# Side-chain replacements in a nanobody designed against a Bacillaceae tetratricopeptide repeat protein

The target, a tetratricopeptide repeat protein from Bacillaceae: MNRYEESYHLYDEGMVRFENGDYPSSLNCFLKSCELNEHFKTYSRIGECLTKLGKQNESVTYMKKAFELNPNNDKVSLQYSEALIMSGNIIRAREILIRLIDRNSSYKPAKIVLDKISRLNK

The starting nanobody, numbered sequentially rather than by an antibody scheme: QVQLVESGGGLVQSGDSLRLSCTASGRTSSINAMGWYRQAPGKRRELVADITRSGSTYYADSVKGRFTISRDNTKDTVYLQMNSLKPEDTAVYYCNADVDDRSFGYWGKGTQVTVSS

The two are predicted to dock like this:
């Protein structure tokens, strides 16, 4: 089994455990998957596991990594913007959300988040 | 159930151009983005460029201004125009079709691009 096939298998196993709510085991699978094949989806999942485990500071780091690998992905852009908001970096989060909406005006989650942080400025 | 076939690779000299194509078949209506990754010998596979269903494009810093991704929606085909090629661009180029966040999507078998100095 080449490294990419093994990485994909570990990612799928991680998703099964994630869907079952076993976040510590899921995180381990995603970390191993990422060691074999660095991918923005895997960083996103690592961040999600860390958030579920209450490790938000570590989660922000992985959400940033995911965004940097593919800033054109709508989910990853939204996830990083939400992590930035939780870390108090509202200005950067707004920039990402505006660009996301501009490229995909039908992506409602971004509009909802942008509206919420606009109200916080009052 | 999406199949991807790449073509257009080859051996060229520094400064030359190549155009890669990738045609998708099967359940192509589920594709949200298509793009190109590359892997040089001993290196990790890296995202080079992608284009979403809505036409939004992304380029890695190393290829900005030299590479252009485009899409022919009537043929489920994406193209990568590679200009001003450098030896550092030598790699196997893989097409990827992104479907959802549950999986890594679908991958082509890759096409070799070799740029001699």
């Amino acid at each position: 089994m080449n490294r990419y096939e093994e990485s994909y298998h570990l990612y799928d196993e991680g998703m099964v455990r994630f869907e079952n709510g076993d976040y510590p085991s899921s995180l381990n699978c995603f970390l191993k998957s990422c060691e074999l094949n660095e991918h923005f989806k895997t960083y996103s999942r690592i961040g999600e596991c860390l958030t579920k485990l209450g490790k938000q500071n570590e989660s922000v780091t992985y959400m940033k990594k995911a965004f940097e690998l593919n800033p054109n992905n709508d989910k990853v852009s939204l996830q990083y913007s939400e992590a930035l908001i939780m870390s108090g970096n509202i200005i950067r989060a707004r920039e990402i959300l505006i660009r996301l909406i501009d490229r995909n005006s039908s992506y409602k989650p971004a509009k909802i988040v942008l509206d919420k942080i606009s109200r916080l400025n009052k | 159930q999406v199949q991807l076939v790449e073509s257009g690779g080859g051996l060229v000299q520094s400064g030359d151009s190549l155009r890669l194509s990738c045609t998708a078949s099967g359940r192509t209506s589920s594709i949200n983005a298509m793009g190109w990754y590359r892997q040089a010998p001993g290196k990790r596979r890296e995202l080079v460029a992608d284009i979403t269903r809505s036409g939004s494009t992304y380029y890695a810093d190393s290829v900005k201004g030299r590479f252009t991704i485009s899409r022919d929606n009537t043929k489920d085909t994406v193209y990568l125009q590679m200009n001003s090629l450098k030896p550092e661009d030598t790699a196997v180029y893989y097409c990827n079709a992104d479907v959802d966040d549950r999986s890594f999507g679908y991958w082509g078998k890759g096409t070799q691009v070799t740029v001699s100095s």

All structures were predicted, and all changes in binding were computed from those modelled interfaces rather than measured.

## 1. p.Asp50Ser

The replacement p.Asp50Ser in CDR2 was predicted to be neutral. Asp50 had hydrogen-bonded to Asn70 and Asn72 in a target loop, whereas the shorter serine only grazed them. These bonds may have contributed little net energy, as often happens when polar groups must shed water to pair. The starting design remained the current lead.

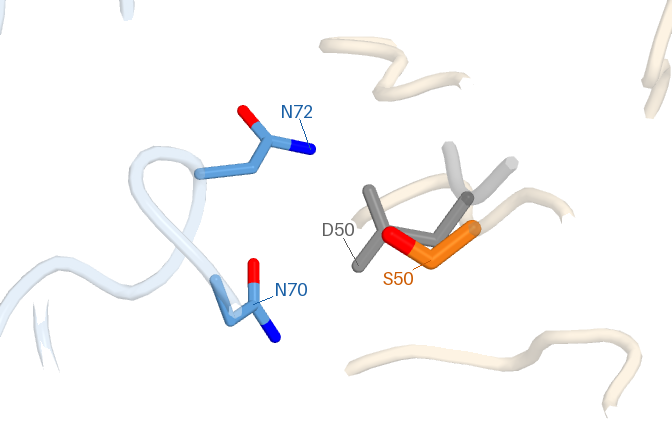
The p.Asp50Ser site beside target Asn70 and Asn72, with the old side chain in gray, the new one in orange and target residues in blue. The close-ups each come from a single predicted structure, whose polar contacts are dashed; some don't hold up in repeat predictions, and the text doesn't count them.

## 2. p.Phe104Asp

In CDR3, p.Phe104Asp produced a large predicted loss. The phenylalanine ring had rested against target Tyr8, Tyr11, His39 and Lys41. The variant could not be docked with confidence, so its contacts were unknown, but a small, charged side chain was probably a poor occupant for this largely aromatic site. Phe104 was retained.

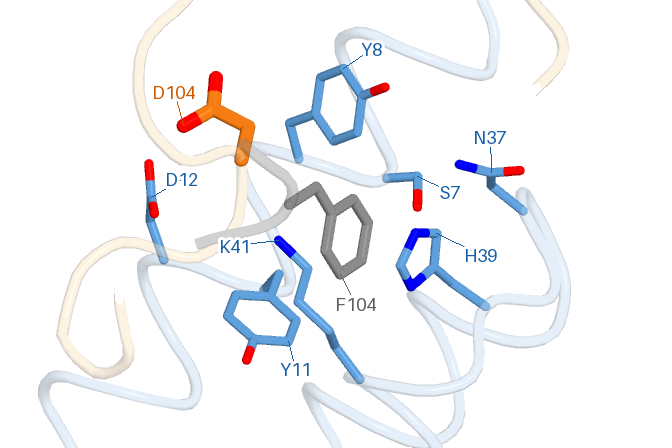
The p.Phe104Asp replacement among target residues including Tyr8, Tyr11, His39 and Lys41.

## 3. p.Tyr58Phe

The CDR2 variant p.Tyr58Phe was predicted to bind better and became the current lead. Both rings packed against target Pro71 and Asn72, so the contacts did not explain the gain. Aromatic rings stack well on proline, and removing the hydroxyl may have spared the cost of partly burying a polar group.

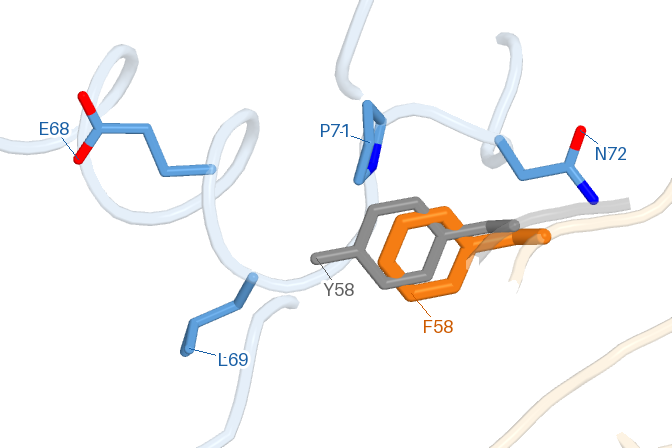
The p.Tyr58Phe replacement near target Glu68, Leu69, Pro71 and Asn72.

## 4. p.Thr57Ile

Predicted binding was essentially unchanged by p.Thr57Ile, at the neighbouring CDR2 position. Threonine and isoleucine each made only glancing contact with target Asn72, which suggested that the added hydrophobic surface had little to pack against. The replacement was not carried forward.

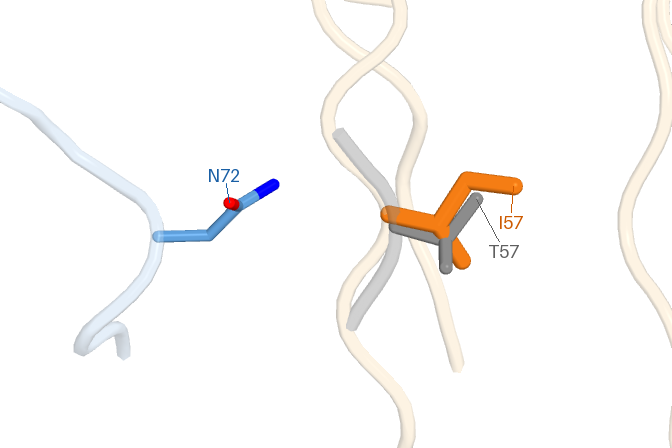
The p.Thr57Ile replacement beside target Asn72.

## 5. p.Ser54Lys

A predicted gain followed p.Ser54Lys in CDR2. Serine had scarcely reached target Arg103 and Asn104, whereas lysine lay against Asn104 and hydrogen-bonded to Ser106 in the same target loop. A long, flexible side chain with a terminal hydrogen-bond donor plausibly bridged a gap that serine could not. This variant, which also carried Phe58, became the current lead.

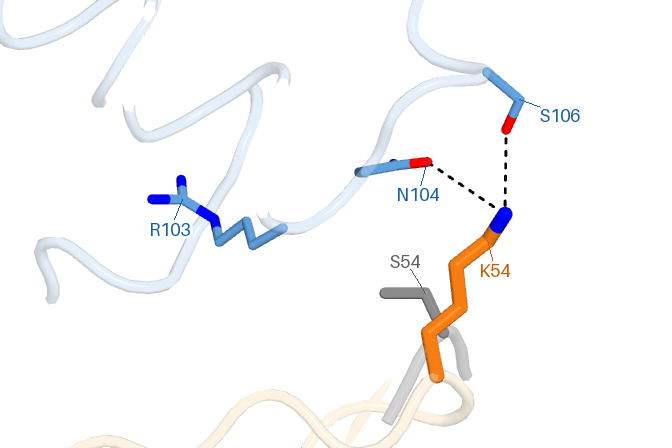
The p.Ser54Lys replacement with target Arg103, Asn104 and Ser106.

## 6. p.Phe104Glu

The CDR3 replacement p.Phe104Glu was predicted to be strongly deleterious. Glutamate still touched target Tyr8 and Tyr11 and formed hydrogen bonds to Ser7 and Asn37, but lacked the ring's packing against Tyr4, His39 and Lys41. Among other shifts, binder Trp107 gained contact with target His39 but lost its hydrogen bond to Tyr4. The new polar bonds apparently could not repay the lost packing, and Phe104 stayed.

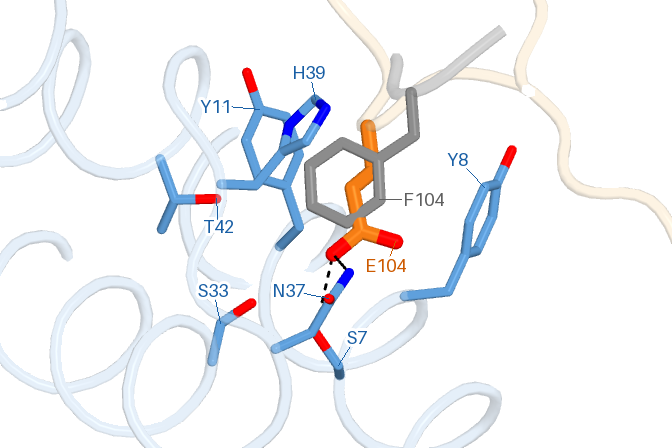
The p.Phe104Glu replacement with target residues including Ser7, Tyr8, Tyr11, Asn37 and His39.

## 7. p.Asp101Gln

Introducing p.Asp101Gln into CDR3 was predicted to diminish binding sharply. Asp101 had formed salt bridges with target Arg45 and Lys75. Glutamine kept the backbone hydrogen bond to that arginine and the packing against Lys75, but lost the salt bridges and a backbone bond to target Tyr11. This basic patch appeared to need a negative charge, and the current lead kept its aspartate.

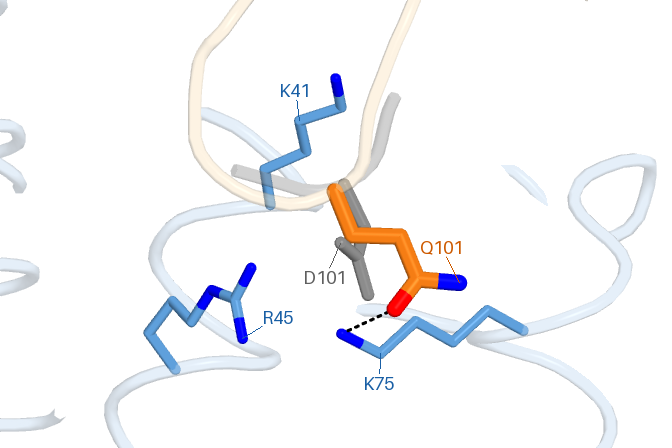
The p.Asp101Gln replacement facing target Lys41, Arg45 and Lys75.

## 8. p.Asp98Asn

The variant p.Asp98Asn, also in CDR3, was predicted to bind far worse and was set aside. The salt bridge to target Lys41 became an ordinary hydrogen bond. Elsewhere, binder Tyr37 and Gln39 gained contacts, while binder Asp50, Ser56 and Arg102 lost some. Because asparagine is almost the same size and shape as aspartate, the missing charge was the likeliest cause.

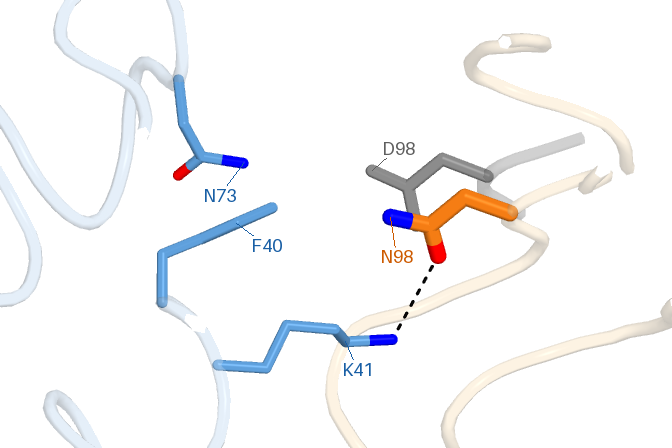
The p.Asp98Asn replacement near target Phe40, Lys41 and Asn73.

## 9. p.Arg102Lys

Although it conserved the charge, p.Arg102Lys in CDR3 gave a predicted loss. Arginine had paired with target Asp12 and Glu19 while lying against Met15, and lysine kept only the Glu19 salt bridge. Binder Trp107 also lost its hydrogen bond to target Tyr4. The longer reach and broad guanidinium group of arginine probably served this stretch of helix better, and Arg102 was kept.

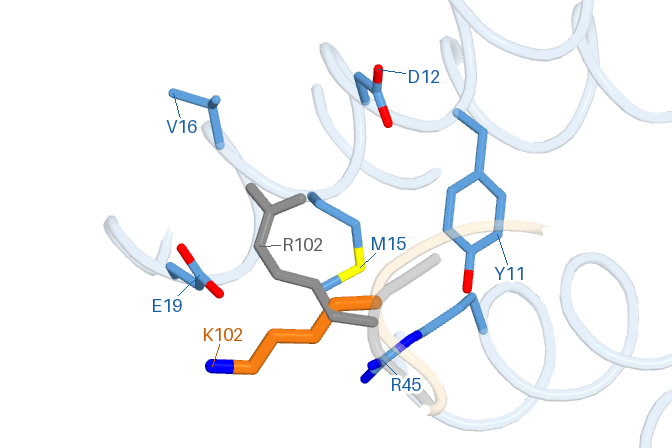
The p.Arg102Lys replacement with target residues including Asp12, Met15 and Glu19.

## 10. p.Phe58Tyr

The CDR2 reversion p.Phe58Tyr was predicted to bind worse, so Phe58 remained. Packing on target Pro71 and Asn72 persisted, and binder Tyr37 even gained a hydrogen bond to target His39. The contacts again offered no explanation, but the preference for a ring without a hydroxyl had now appeared with either serine or lysine at binder position 54.

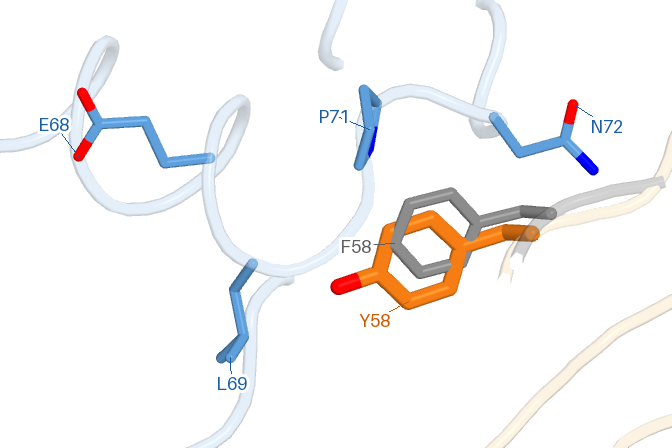
The p.Phe58Tyr replacement near target Glu68, Leu69, Pro71 and Asn72.

## 11. p.Thr52Ser

A large predicted loss accompanied p.Thr52Ser in CDR2. Threonine had only brushed target Asn72, and serine made no lasting target contact, a difference too small to explain the outcome. Binder Asp50 lost its bond to target Asn70, and around target Tyr4, binder Trp107 lost contact while Gln39 gained a hydrogen bond. The branched threonine, which was retained, may have helped to shape CDR2.

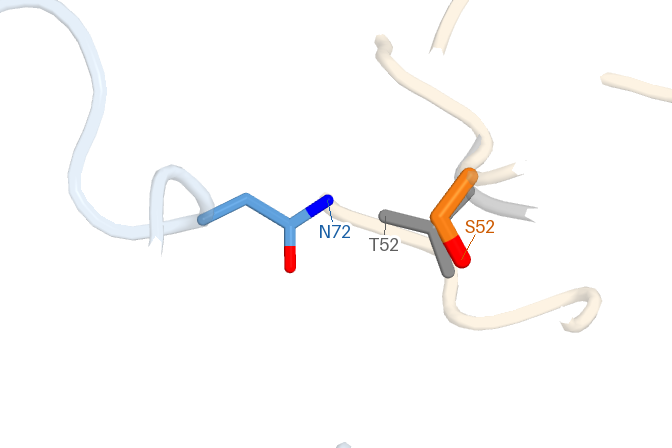
The p.Thr52Ser replacement beside target Asn72.

## 12. p.Ser56Pro

The CDR2 replacement p.Ser56Pro was predicted to be highly deleterious and was not adopted. Serine had hydrogen-bonded to target Asn72 through both backbone and side chain. Proline preserved only the packing on target Arg103, and binder Asp50 lost its bond to target Asn70. With no hydroxyl, no backbone NH and a constrained ring, proline probably could not fit this polar loop.

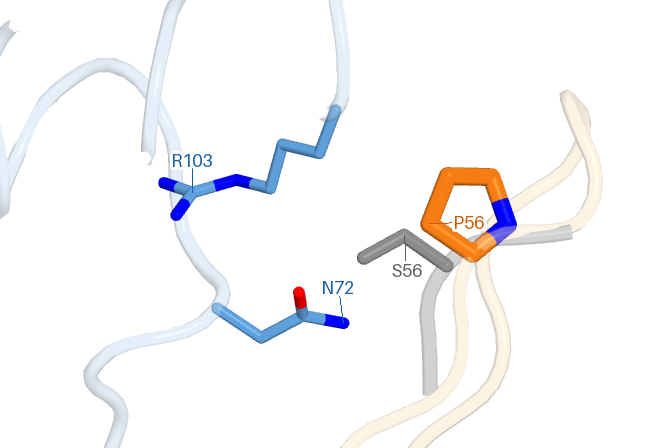
The p.Ser56Pro replacement with target Asn72 and Arg103.

## 13. p.Met34Leu

In CDR1, p.Met34Leu was predicted to boost binding. Neither side chain made persistent contact with the target, so the contacts gave no reason for the gain. This position usually points into the nanobody core, where leucine may have steadied the binding loops. The variant became the current lead, joining Leu34 to Lys54 and Phe58.

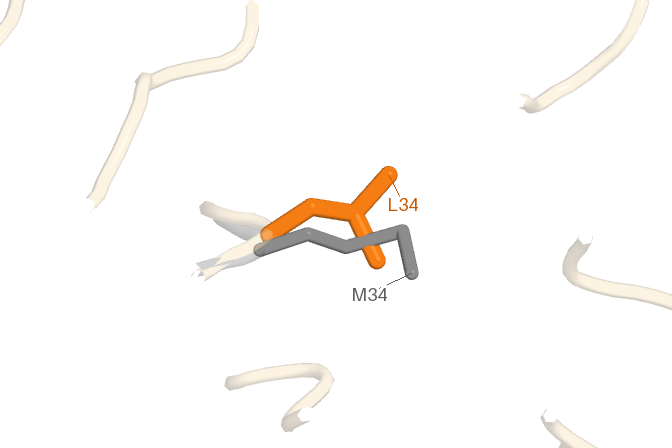
The p.Met34Leu replacement, with no target residue near enough to be drawn.

## 14. p.Phe104Asn

The CDR3 variant p.Phe104Asn was predicted to bind much worse, and Phe104 was kept. The ring had packed against target Tyr4, Tyr8, Tyr11, His39 and Lys41, whereas asparagine yielded no reliable binding pose. Since asparagine is uncharged, negative charge alone seemed unlikely to account for the aspartate and glutamate results. Loss of a large nonpolar surface fitted them all.

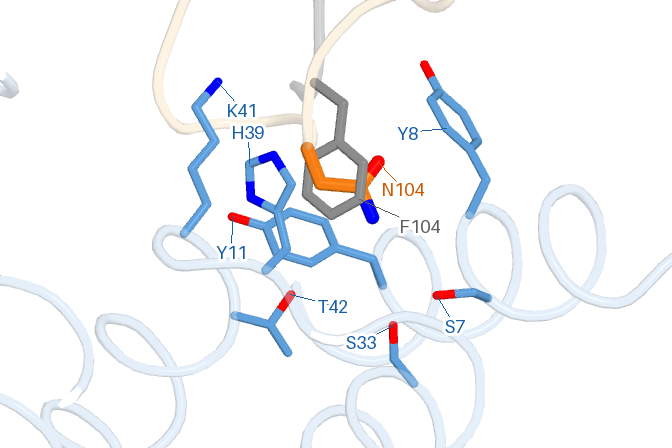
The p.Phe104Asn replacement among target residues including Tyr8, Tyr11, His39 and Lys41.

## 15. p.Asp100Glu

Lengthening a CDR3 side chain through p.Asp100Glu caused a large predicted loss. Asp100 had hydrogen-bonded to target Lys41 through its backbone, and the variant's placement was too uncertain for contacts to be assigned. As the charge was conserved, the shorter aspartate may have been supporting the loop's own conformation. The current lead was unchanged.

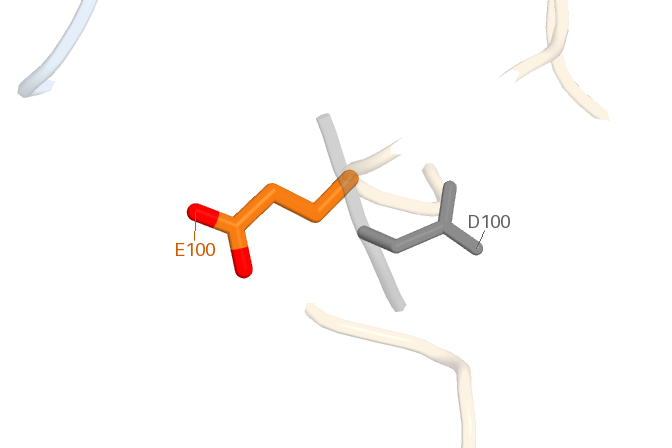
The p.Asp100Glu replacement, shown without target residues because none lay close enough.

## 16. p.Thr57Lys

The CDR2 replacement p.Thr57Lys was predicted to be neutral and was not taken forward. Lysine, like threonine, merely skirted target Asn72. Tolerance of both a charged side chain and the earlier hydrophobic one suggested that this position contributed little to the interface.

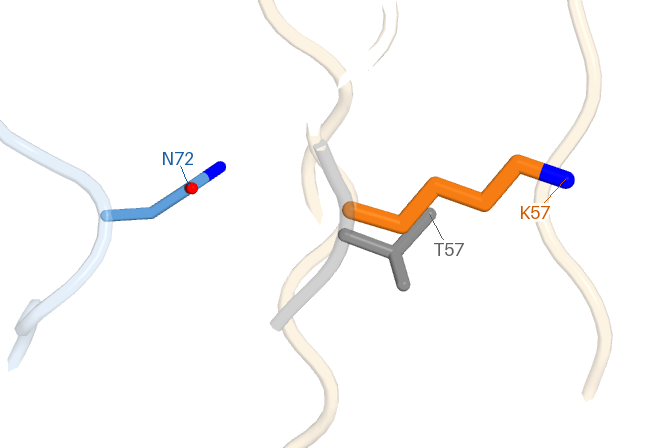
The p.Thr57Lys replacement beside target Asn72.

## 17. p.Phe104Leu

In CDR3, p.Phe104Leu was predicted to diminish binding, though less severely than the polar replacements there. Leucine maintained packing on target Tyr8, Tyr11, His39 and Lys41 but did not reach Tyr4. Binder Lys54 gained a hydrogen bond to target Asn104, while framework Arg44 and Arg45 of the binder lost contact with target Asn37. An aliphatic group seemed to stand in only partly for the larger ring, which was retained.

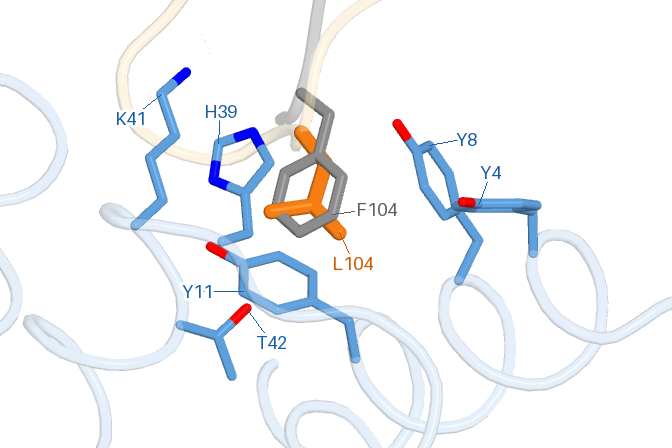
The p.Phe104Leu replacement with target residues including Tyr4, Tyr8, Tyr11, His39 and Lys41.

## 18. p.Thr52Leu

The CDR2 variant p.Thr52Leu was predicted to bind far worse and was discarded. Leucine packed against target Asn72, which threonine had hardly touched, and binder Lys54, Asp101 and Arg102 gained contacts, although Arg102 lost a backbone bond to target Tyr11. These changes did not explain the loss. With both smaller serine and larger leucine disfavored, the site may have depended on threonine's particular size and β-branching.

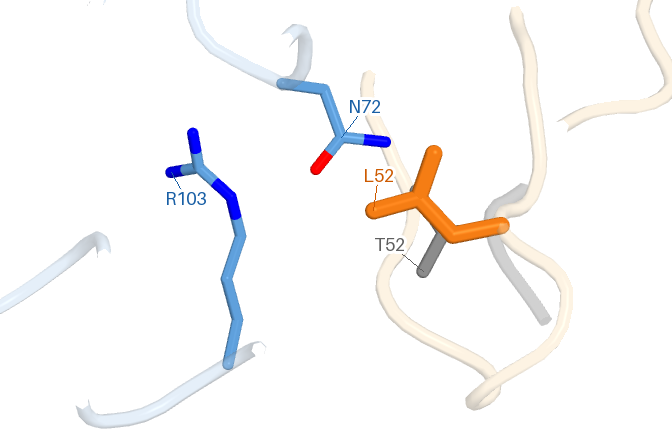
The p.Thr52Leu replacement near target Asn72 and Arg103.

## The best design and what the target favors

The best design combined p.Met34Leu, p.Ser54Lys and p.Tyr58Phe. It was predicted to bind far better than the starting nanobody, and its interface was modelled with confidence.

Its sequence: QVQLVESGGGLVQSGDSLRLSCTASGRTSSINALGWYRQAPGKRRELVADITRKGSTFYADSVKGRFTISRDNTKDTVYLQMNSLKPEDTAVYYCNADVDDRSFGYWGKGTQVTVSS

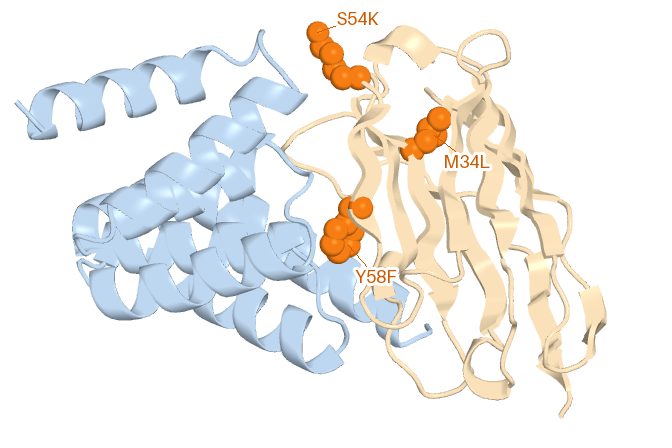
The final complex, with the target in pale blue, the binder in pale orange and the side chains that differ from the start as orange spheres.

The predictions favored a CDR3 that combined aromatic packing with matched charges. Binder position 104 needed a large nonpolar side chain, with phenylalanine the best of those tried, against target Tyr4, Tyr8, Tyr11, His39 and Lys41. Binder Asp98 supplied a negative charge for target Lys41, as did Asp101 for target Arg45 and Lys75. Binder Arg102 spanned target Asp12, Met15 and Glu19 better than lysine did.

In CDR2, the predictions favored Phe58 against target Pro71 and Asn72, with Ser56 hydrogen-bonding to Asn72. Lysine was preferred to serine at binder position 54, although its contacts with the target loop were not a steady feature of the final model. Leu34 in CDR1 appeared to help indirectly. Binder position 57 tolerated varied chemistry, and position 50 accepted serine in the starting design. Framework Arg44, Arg45, Leu47 and Trp107 of the binder also met the target but were never varied.

The changes to avoid, according to the predictions, were polar residues at binder position 104, neutralizing Asp98 or Asp101, proline at 56 and tyrosine at 58. Binder Thr52 and Asp100 were also best preserved, since even conservative replacements brought large predicted losses despite their sparse contact with the target.